A nanobody against a DUF1090 domain protein

Our target was a DUF1090 domain-containing protein from Jeongeupia sp. HS-3. The site was mostly helical, mixing small and hydrophobic side chains with charged ones, and the binder was a nanobody of 118 residues.

Target sequence: MKSRVALMSLSGFLIVGMANAAGEVCTAKISDIENQIRQAREQHNDNRVQGLETALQQTRANCSEAGEQAKLEQRRADANAEVAEAQRDVSKAQRTLDQAKSEGRSAKKIADRQQKLDKAQRKLSERKAELKALGSM

Starting nanobody: EVQLVESGGGLVQPGGSLRLSCAASGYTLSFATNGWYRQAPGKGREFVAAINFVGKTNYADSVKGRFTISRDNSKNTVYLQMNSLRAEDTAVYYCAAILVFPGYRAYWGQGTQVTVSS

A model of the two together, with the target as the first chain:
């Protein structure tokens, strides 16, 4: 079993919802580092405090709402392309099923084609849910 | 490796309540948006609720006022409190996460069955 880590190039535009997700990401990162600094100070861990203060400065300098928004937009664009690909797979599976029926192929052939169509339809549904998640979250 | 494990599903009467849990591992909740989705037999998977990086929540219209999403960072667990359950809430409920790192990837649990029946 493999986790899929996609390295994505910027190639499209995804419709971005009205949520301010990108600004909220940087806010969350900064807040988390600030909490860790407080905990490290309570533990009197001066070396960790110094490392975390450096990370805080770098995060404030390098994390931007525009940068995170661009990453989210790229992921949404890729998810939209995945939906389009799954839709094409459904259309192909439907055509091969219809052809098998019109040619009077065996019951086994028709059942095999129906199973491929059902699988393609489940994949399409999954891709649409993933695209919707990216728009709602 | 990122894993999401749902629990708490079951059979419940109309008007009843259930609390679903999603135990997360391989990431911390403060770097993800977590959500719940559901899929009834023969239907597409539909959005139910989400909680984002700063704790802001969002709900499908069909569950507003009845369902509450929450999280407990100390247990790395996301919850869905479902009240005033109806027959149309019957579905497999899936936990989902969108991780900022790497690149807003979506991860899904295997689901837990909720059945609302007299």
């Amino acid at each position: 079993m493999k986790s899929r880590v996609a390295l994505m190039s910027l190639s499209g535009f995804l419709i971005v919802g009205m949520a301010n997700a990108a600004g909220e990401v940087c806010t969350a990162k900064i807040s988390d580092i600030e909490n860790q600094i407080r905990q490290a100070r309570e533990q009197h861990n001066d070396n960790r405090v110094q490392g975390l203060e450096t990370a805080l400065q770098q995060t404030r300098a390098n994390c931007s709402e525009a940068g995170e928004q661009a990453k989210l937009e790229q992921r949404r664009a890729d998810a939209n392309a995945e939906v389009a690909e799954a839709q094409r797979d459904v259309s192909k599976a439907q055509r091969t099923l219809d052809q098998a029926k019109s040619e009077g192929r065996s019951a086994k052939k028709i059942a095999d084609r129906q199973q491929k169509l059902d699988k393609a339809q489940r994949k399409l549904s999954e891709r649409k849910a993933e695209l919707k998640a990216l728009g709602s979250m | 490796e990122v894993q999401l494990v749902e629990s708490g599903g079951g059979l419940v009467q109309p008007g009843g309540s259930l609390r679903l849990s999603c135990a997360a591992s391989g990431y911390t909740l403060s770097f993800a948006t977590n959500g719940w989705y559901r899929q009834a037999p023969g239907k597409g998977r539909e959005f139910v609720a989400a909680i984002n990086f700063v704790g802001k929540t969002n709900y499908a219209d069909s569950v507003k006022g009845r369902f509450t999403i929450s999280r407990d960072n100390s247990k790395n667990t996301v919850y869905l409190q479902m009240n005033s359950l109806r027959a149309e809430d019957t579905a497999v409920y899936y936990c989902a996460a969108i991780l900022v790192f790497p690149g807003y990837r979506a991860y899904w649990g295997q689901g837990t069955q909720v059945t609302v029946s007299s």

Numbering ran sequentially along each chain, without an antibody scheme. Every structure and every effect on binding was a computational prediction, and none was measured. Each mutant was built on the best design so far, the incumbent, and compared with it. All mutations were in the nanobody.

1. Phe31Asn in CDR1, with Arg105Trp in CDR3, kept predicted affinity near that of the starting design. Phe31 had packed against the target's Lys29 and Asp32, whereas Asn31 hydrogen-bonded to Asp32. Trp105 removed a positive charge from beside the target's Arg75 but only grazed that residue. Together these plausible changes brought no clear gain, and neither was kept.

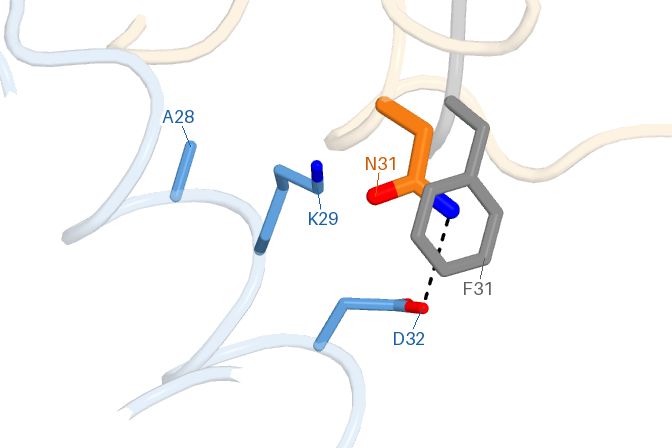
Phe31Asn near the target's Ala28, Lys29 and Asp32, with the old side chain gray, the new one orange and target residues blue. These views use one predicted model apiece and draw its polar contacts as dashes; a bond that most other predictions lack is treated as absent in the text.

2. Val100Leu in CDR3 was predicted to bind about as well as the incumbent. Valine had rested on the target's Val25, while leucine merely brushed Glu68 and Met137, and the nanobody's Thr33 lost its packing on Met137. The contacts did not explain why these losses cost so little. Valine stayed.

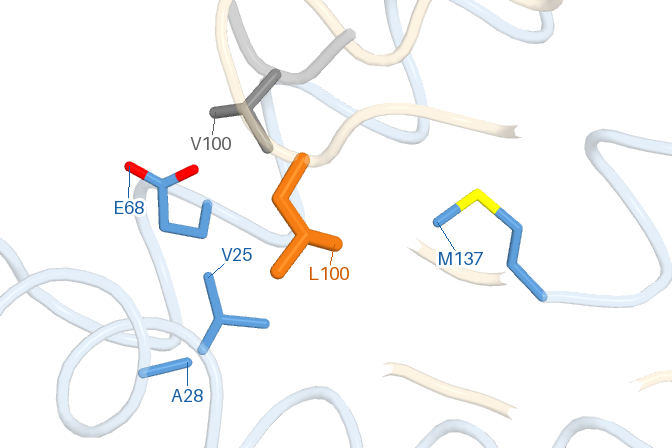
Val100Leu with the target's Val25, Ala28, Glu68 and Met137.

3. Ile98Tyr in CDR3 gave a predicted interface that was likely worse than the incumbent's. Isoleucine had sat on a hydrophobic patch formed by the target's Ala133, Leu134 and Met137. With tyrosine, the complex could not be placed reliably. The ring was probably too bulky for that space, and the mutation was dropped.

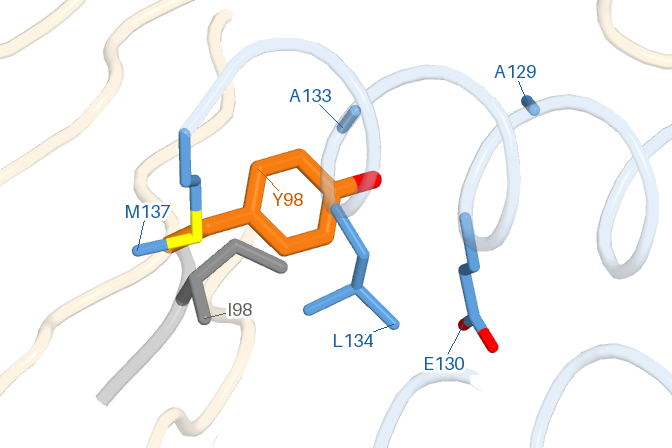
Ile98Tyr with the target's Ala133, Leu134 and Met137.

4. The Thr33Ile and Asn34Leu mutant performed on a par with the incumbent in the prediction. In CDR1, Ile33 retained threonine's contact with the target's Met137 and added Ala21. Position 34 skimmed Met137 whether it was asparagine or leucine. Extra hydrophobicity here seemed to buy little, so both were left behind.

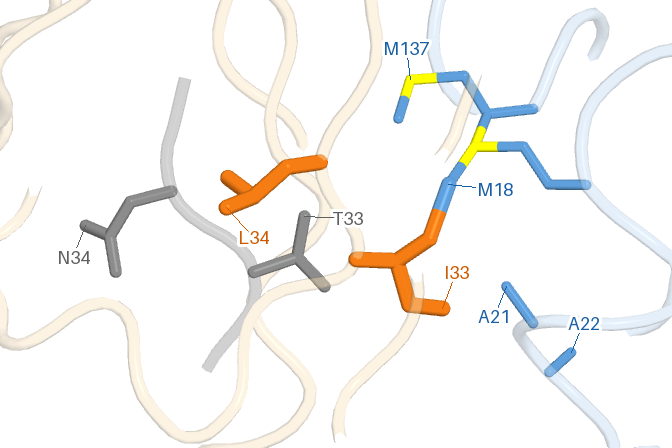
Thr33Ile and Asn34Leu near the target's Ala21 and Met137.

5. Phe53Tyr in CDR2 raised predicted affinity and became the incumbent. Phenylalanine had packed on the target's Val25. Tyrosine kept that contact, added Ala21, Gly23 and Ala28, and hydrogen-bonded to the backbone of Ala21. The pose shifted, bringing the nanobody's Thr33 and Ile98 against Ala21 and its Tyr37 against Ser136. The hydroxyl plausibly helped by giving the ring a polar anchor without sacrificing its packing.

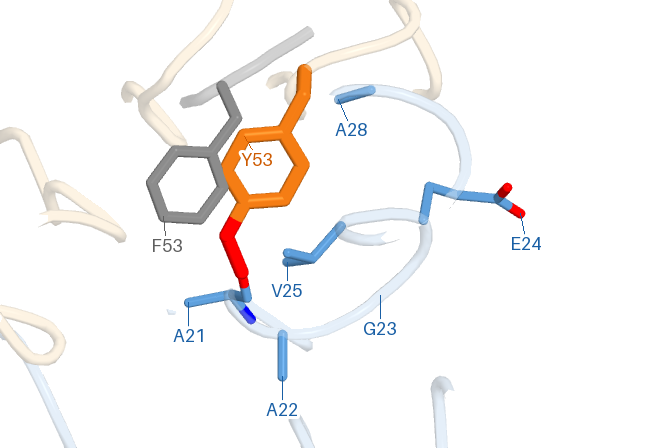
Phe53Tyr with the target's Ala21, Gly23, Val25 and Ala28.

6. Gly35Ile in CDR1 was expected to bind more weakly than the incumbent. Glycine had hardly reached the target's Met137, whereas isoleucine packed on Ala133 in a shifted pose. The nanobody's Tyr37 traded Ser136 and Met137 for Ala133 and a backbone hydrogen bond to Ala129, and its Thr33 lost Ala21. The added bulk apparently forced a less favorable seating, so glycine remained.

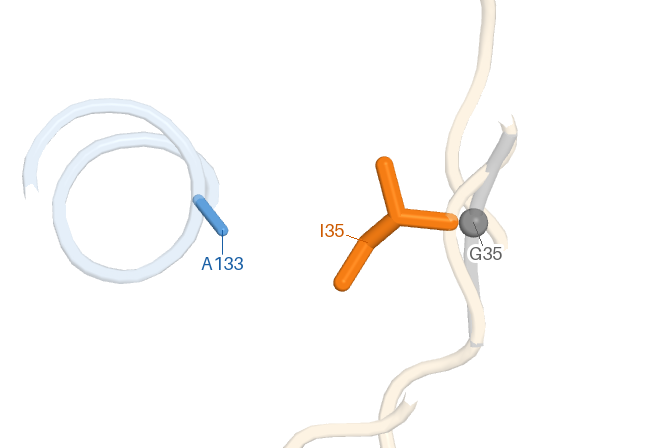
Gly35Ile beside the target's Ala133, with the old binder laid onto the new pose.

7. For Thr33Tyr with Arg105Gly, the modelled interface was likely equal to the incumbent's. Tyr33 held the target's Met137 but not Ala21. Arg105 had by now formed a salt bridge with the target's Glu130, which glycine could not make. The pose moved and framework contacts rearranged, perhaps offsetting the losses. Neither mutation went forward.

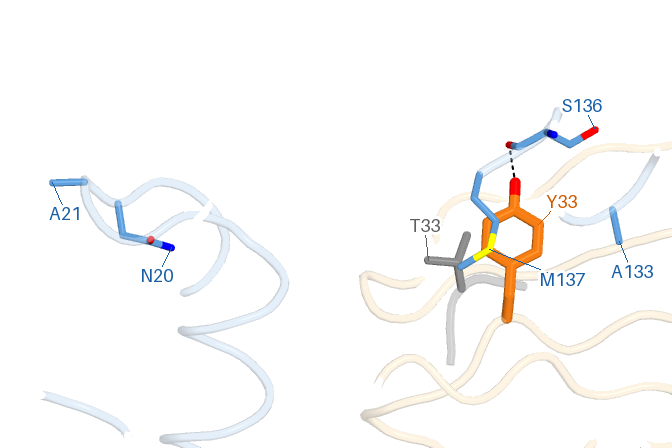
Thr33Tyr with the target's Ala21, Ser136 and Met137.

8. The Asn34Arg and Tyr104Met mutant performed far worse than the incumbent in the prediction and was discarded. No dependable pose emerged. Asn34 had been marginal, but Tyr104 in CDR3 had hydrogen-bonded to the target's Glu68 and packed on Ala21, Ala22, Lys71, Leu72 and Arg75. Losing that ring and hydroxyl was a likely cause, although the arginine could also have done harm.

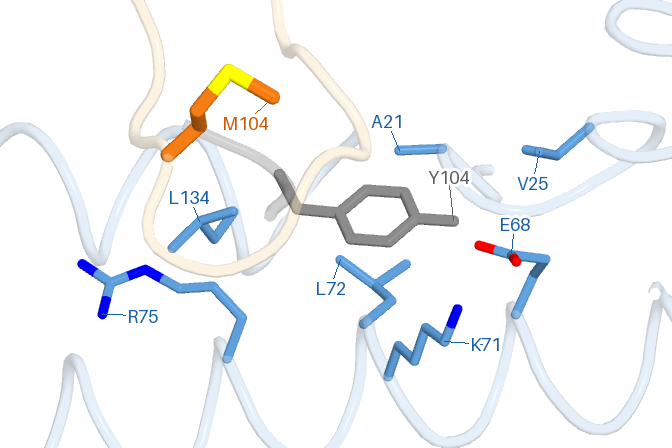
Tyr104Met laid onto the earlier design's pose, with the target's Glu68, Lys71, Leu72 and Arg75.

9. Phe31Gly with Ala106Val improved predicted affinity, and both entered the incumbent. Glycine gave up phenylalanine's packing on the target's Asp32, while position 106 in CDR3 packed on Glu130 before and after. The pose shifted, and the nanobody's Thr33 and Tyr53 lost packing on Ala21, with Tyr53 also leaving Gly23. These contacts did not account for the gain, and neither mutation could be credited alone.

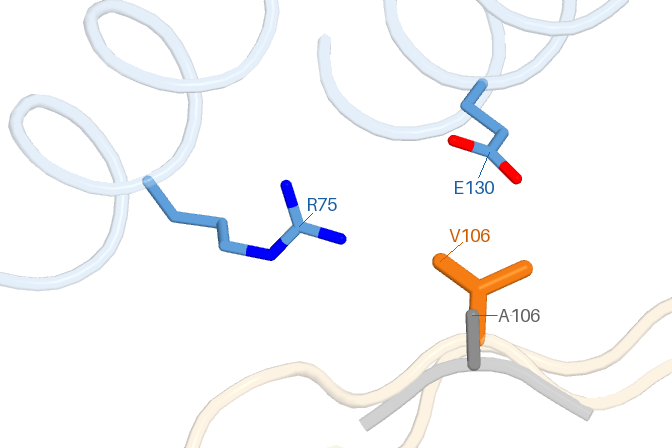
Ala106Val with the target's Arg75 and Glu130, the old binder laid onto the new pose.

10. Ile98Val was predicted to bind more tightly and took over as incumbent. Isoleucine had been touching the target's Leu134 and Met137. Valine, one carbon smaller, touched Ala133 and Met137, and the framework's Arg45 gained packing on the target's Ala129. Taken with the tyrosine result, this suggested a shallow patch that suited a compact hydrophobic side chain.

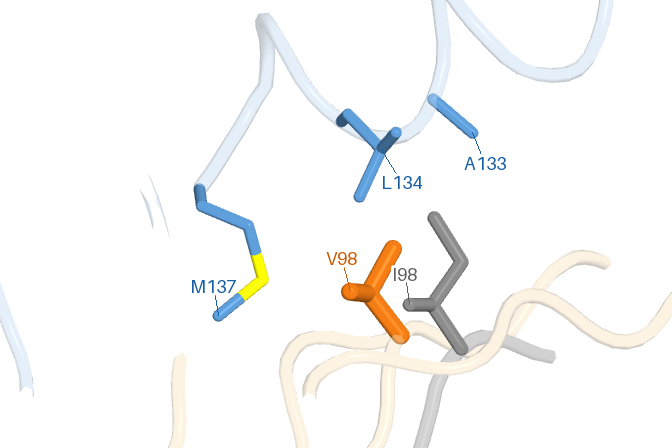
Ile98Val with the target's Ala133, Leu134 and Met137.

11. Thr33Trp with Tyr104Ala gave a predicted interface that was likely far worse than the incumbent's, and neither was retained. The model found no convincing pose. Alanine could not reproduce tyrosine's hydrogen bond to the target's Glu68 or its broad packing on Lys71, Leu72, Arg75 and Met137. Tryptophan might also have crowded Met137, where threonine had rested, though position 33 had earlier accepted tyrosine in a double mutant.

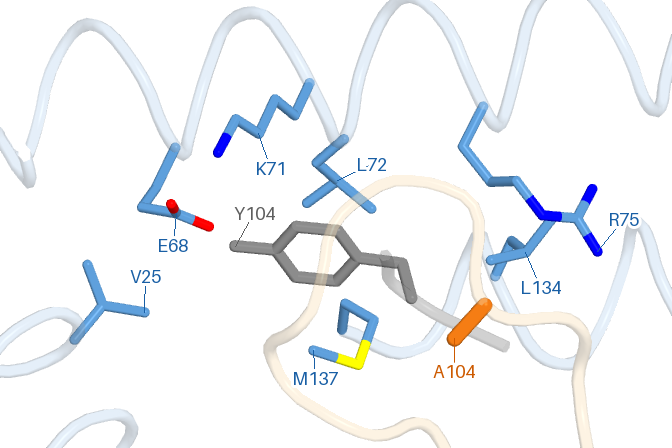
Tyr104Ala laid onto the earlier design's pose, with the target's Glu68, Lys71, Leu72, Arg75 and Met137.

12. Ser30Phe in CDR1 performed worse than the incumbent in the prediction. Serine had only brushed the target's Ala28 and Ser31, while the ring packed on Ser31, Asp32 and Asn35. Meanwhile the nanobody's Phe101 in CDR3 lost the target's Ile33, Leu52 and Ala55. Contact with a polar surface was probably a poor exchange for that hydrophobic packing, and serine stayed.

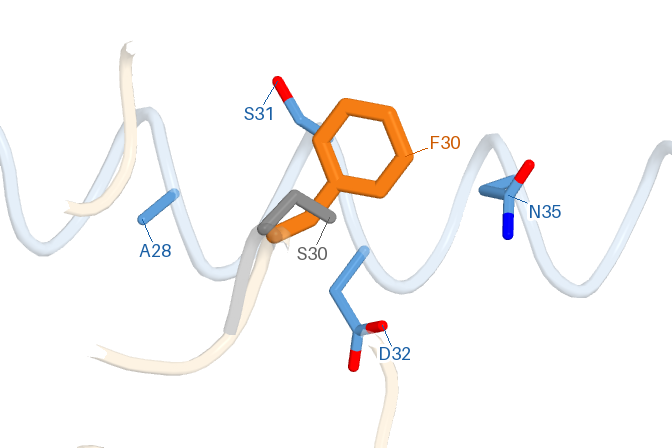
Ser30Phe with the target's Ala28, Ser31, Asp32 and Asn35, the old binder laid onto the new pose.

13. Gly31His sharply lowered predicted affinity and was rejected. Unlike glycine, histidine packed against the target's Asp32 and hydrogen-bonded to it. However, the nanobody's Thr28 lost both its backbone and side-chain hydrogen bonds to Asp32, and its Val100 lost the target's Lys29. Histidine seemed to displace a better partner for the aspartate.

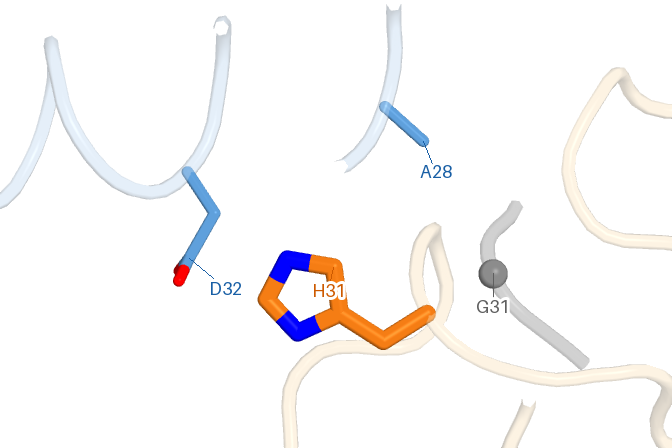
Gly31His with the target's Ala28 and Asp32.

14. Tyr104Arg with Val106Arg was expected to bind far more weakly, and the incumbent stood. The mutant had no trustworthy pose. Tyr104 had lain against the target's Lys71 and Arg75, where another positive charge could be repelled. Val106 had packed on the target's Glu130, Ala133 and Leu134, a partly hydrophobic spot that might not accommodate a long charged chain. Either mutation could have been responsible.

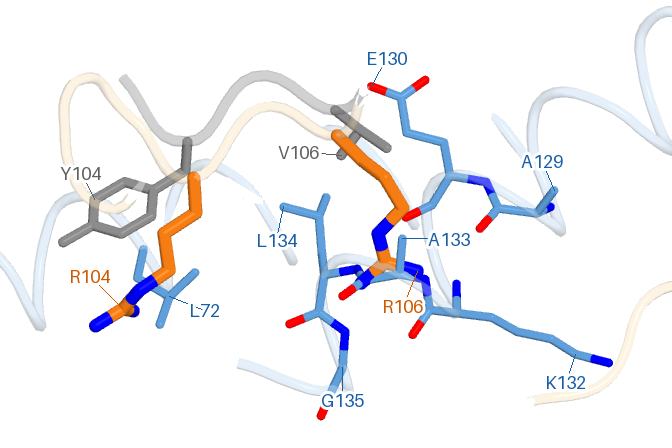
Tyr104Arg and Val106Arg laid onto the earlier design's pose, with the target's Leu72, Glu130, Ala133 and Leu134.

15. With Val98Asn and Tyr104Phe, the computed interface was likely far worse than the incumbent's, so both were dropped. Asn98 kept the target's Met137 but lost Ala133. Phe104 preserved packing on Lys71 and Leu72 and the backbone hydrogen bond to Arg75, but it could only pack against Glu68, with no hydroxyl to bond to it. The nanobody's Tyr37, Val54 and Val100 also lost contacts. The missing hydroxyl and the polar amide on a hydrophobic patch were both reasonable suspects.

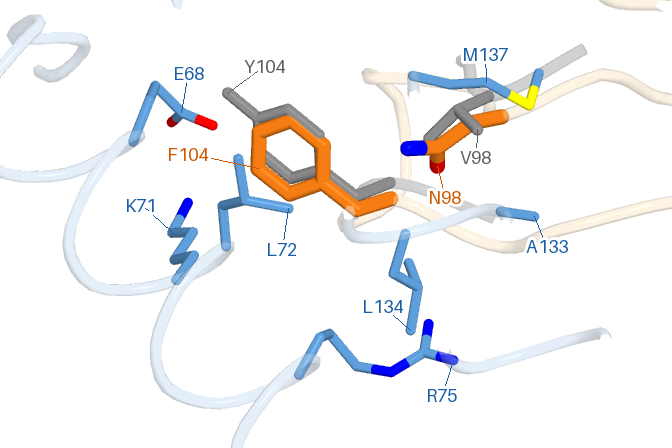
Tyr104Phe and Val98Asn with the target's Glu68, Lys71, Leu72, Arg75, Ala133 and Met137.

16. The Asn58Glu and Val100Ile mutant outperformed the incumbent in the prediction and replaced it. Asn58 in CDR2 had made no consistent contact, whereas glutamate formed a salt bridge with the target's Lys132 and a hydrogen bond to Ser136. Ile100 packed on Val25 and Lys29, just as valine had. The framework's Tyr37 moved its hydrogen bond from the target's Ser136 to the backbone of Ala133. The new charge pair offered the readiest explanation, but it was never tested alone.

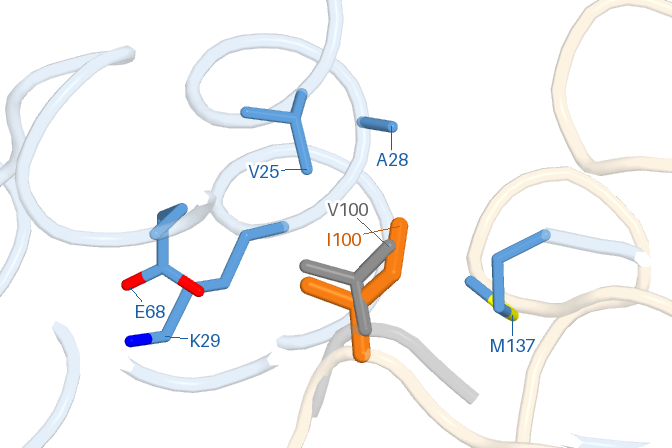
Val100Ile with the target's Val25, Ala28 and Lys29.

17. Tyr27His in CDR1 reduced predicted affinity and was not kept. Tyrosine had only skirted the target's Asp32 and Gln36, while histidine hydrogen-bonded to the first and packed on the second. Although contacts appeared elsewhere, the nanobody's Thr28 again lost its hydrogen bonds to Asp32. As at position 31, competition for the aspartate was a plausible cost.

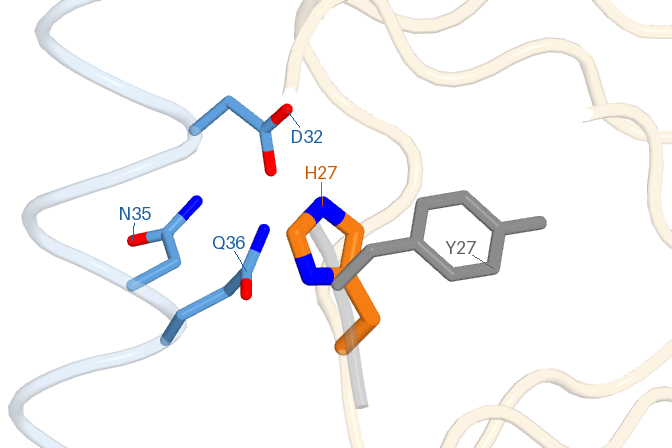
Tyr27His with the target's Asp32, Asn35 and Gln36.

18. Gly103Phe in CDR3 was predicted to bind much as the incumbent did. Glycine had scarcely touched the target's Arg75. Phe103 made a backbone hydrogen bond to it, and the framework's Trp108 gained a hydrogen bond to the target's Glu130. The ring itself found no packing partner, which may explain the lack of benefit. Glycine was retained.

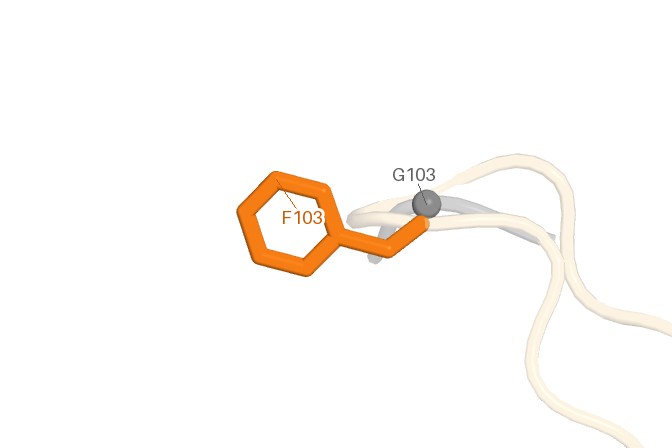
Gly103Phe, with no target residue close enough to be drawn.

The best design overall was mutant 16, carrying Phe31Gly, Phe53Tyr, Asn58Glu, Ile98Val, Val100Ile and Ala106Val. Its interface was confidently modelled and was predicted to be far better than the starting one.

Final nanobody: EVQLVESGGGLVQPGGSLRLSCAASGYTLSGATNGWYRQAPGKGREFVAAINYVGKTEYADSVKGRFTISRDNSKNTVYLQMNSLRAEDTAVYYCAAVLIFPGYRVYWGQGTQVTVSS

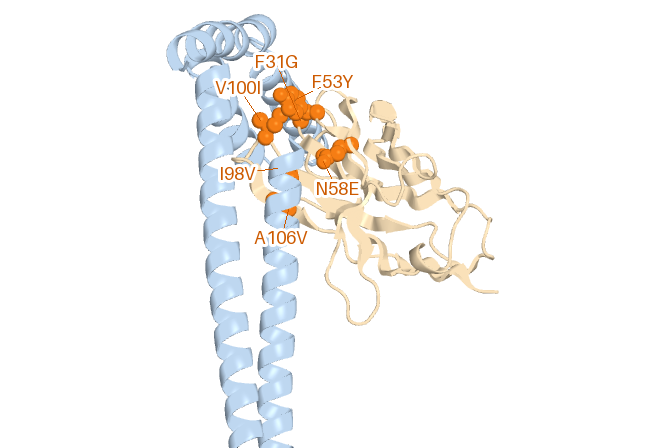
The final complex, with the target pale blue, the binder pale orange and side chains that differ from the start shown as orange spheres.

So what did this target want? The predictions favored a tyrosine at nanobody position 104, bonding to the target's Glu68 and lying across Lys71, Leu72 and Arg75. Every mutant that replaced it fared far worse, though each carried a second mutation. They favored compact hydrophobic residues against the target's last helix and Met137, with valine at 98 and, less certainly, at 106, supported by the framework's Tyr37, Arg45 and Trp108. Tyrosine at 53 and a branched aliphatic residue at 100 covered the target's Val25, while Phe101 reached its Ile33, Leu52 and Ala55. The favored polar partners were Thr28 for the target's Asp32 and Glu58 for its Lys132 and Ser136.

The predictions argued against bulk at nanobody positions 30, 35 and 98, and against histidines at 27 or 31 that competed with Thr28. A new contact was generally a poor bargain when it displaced an established one.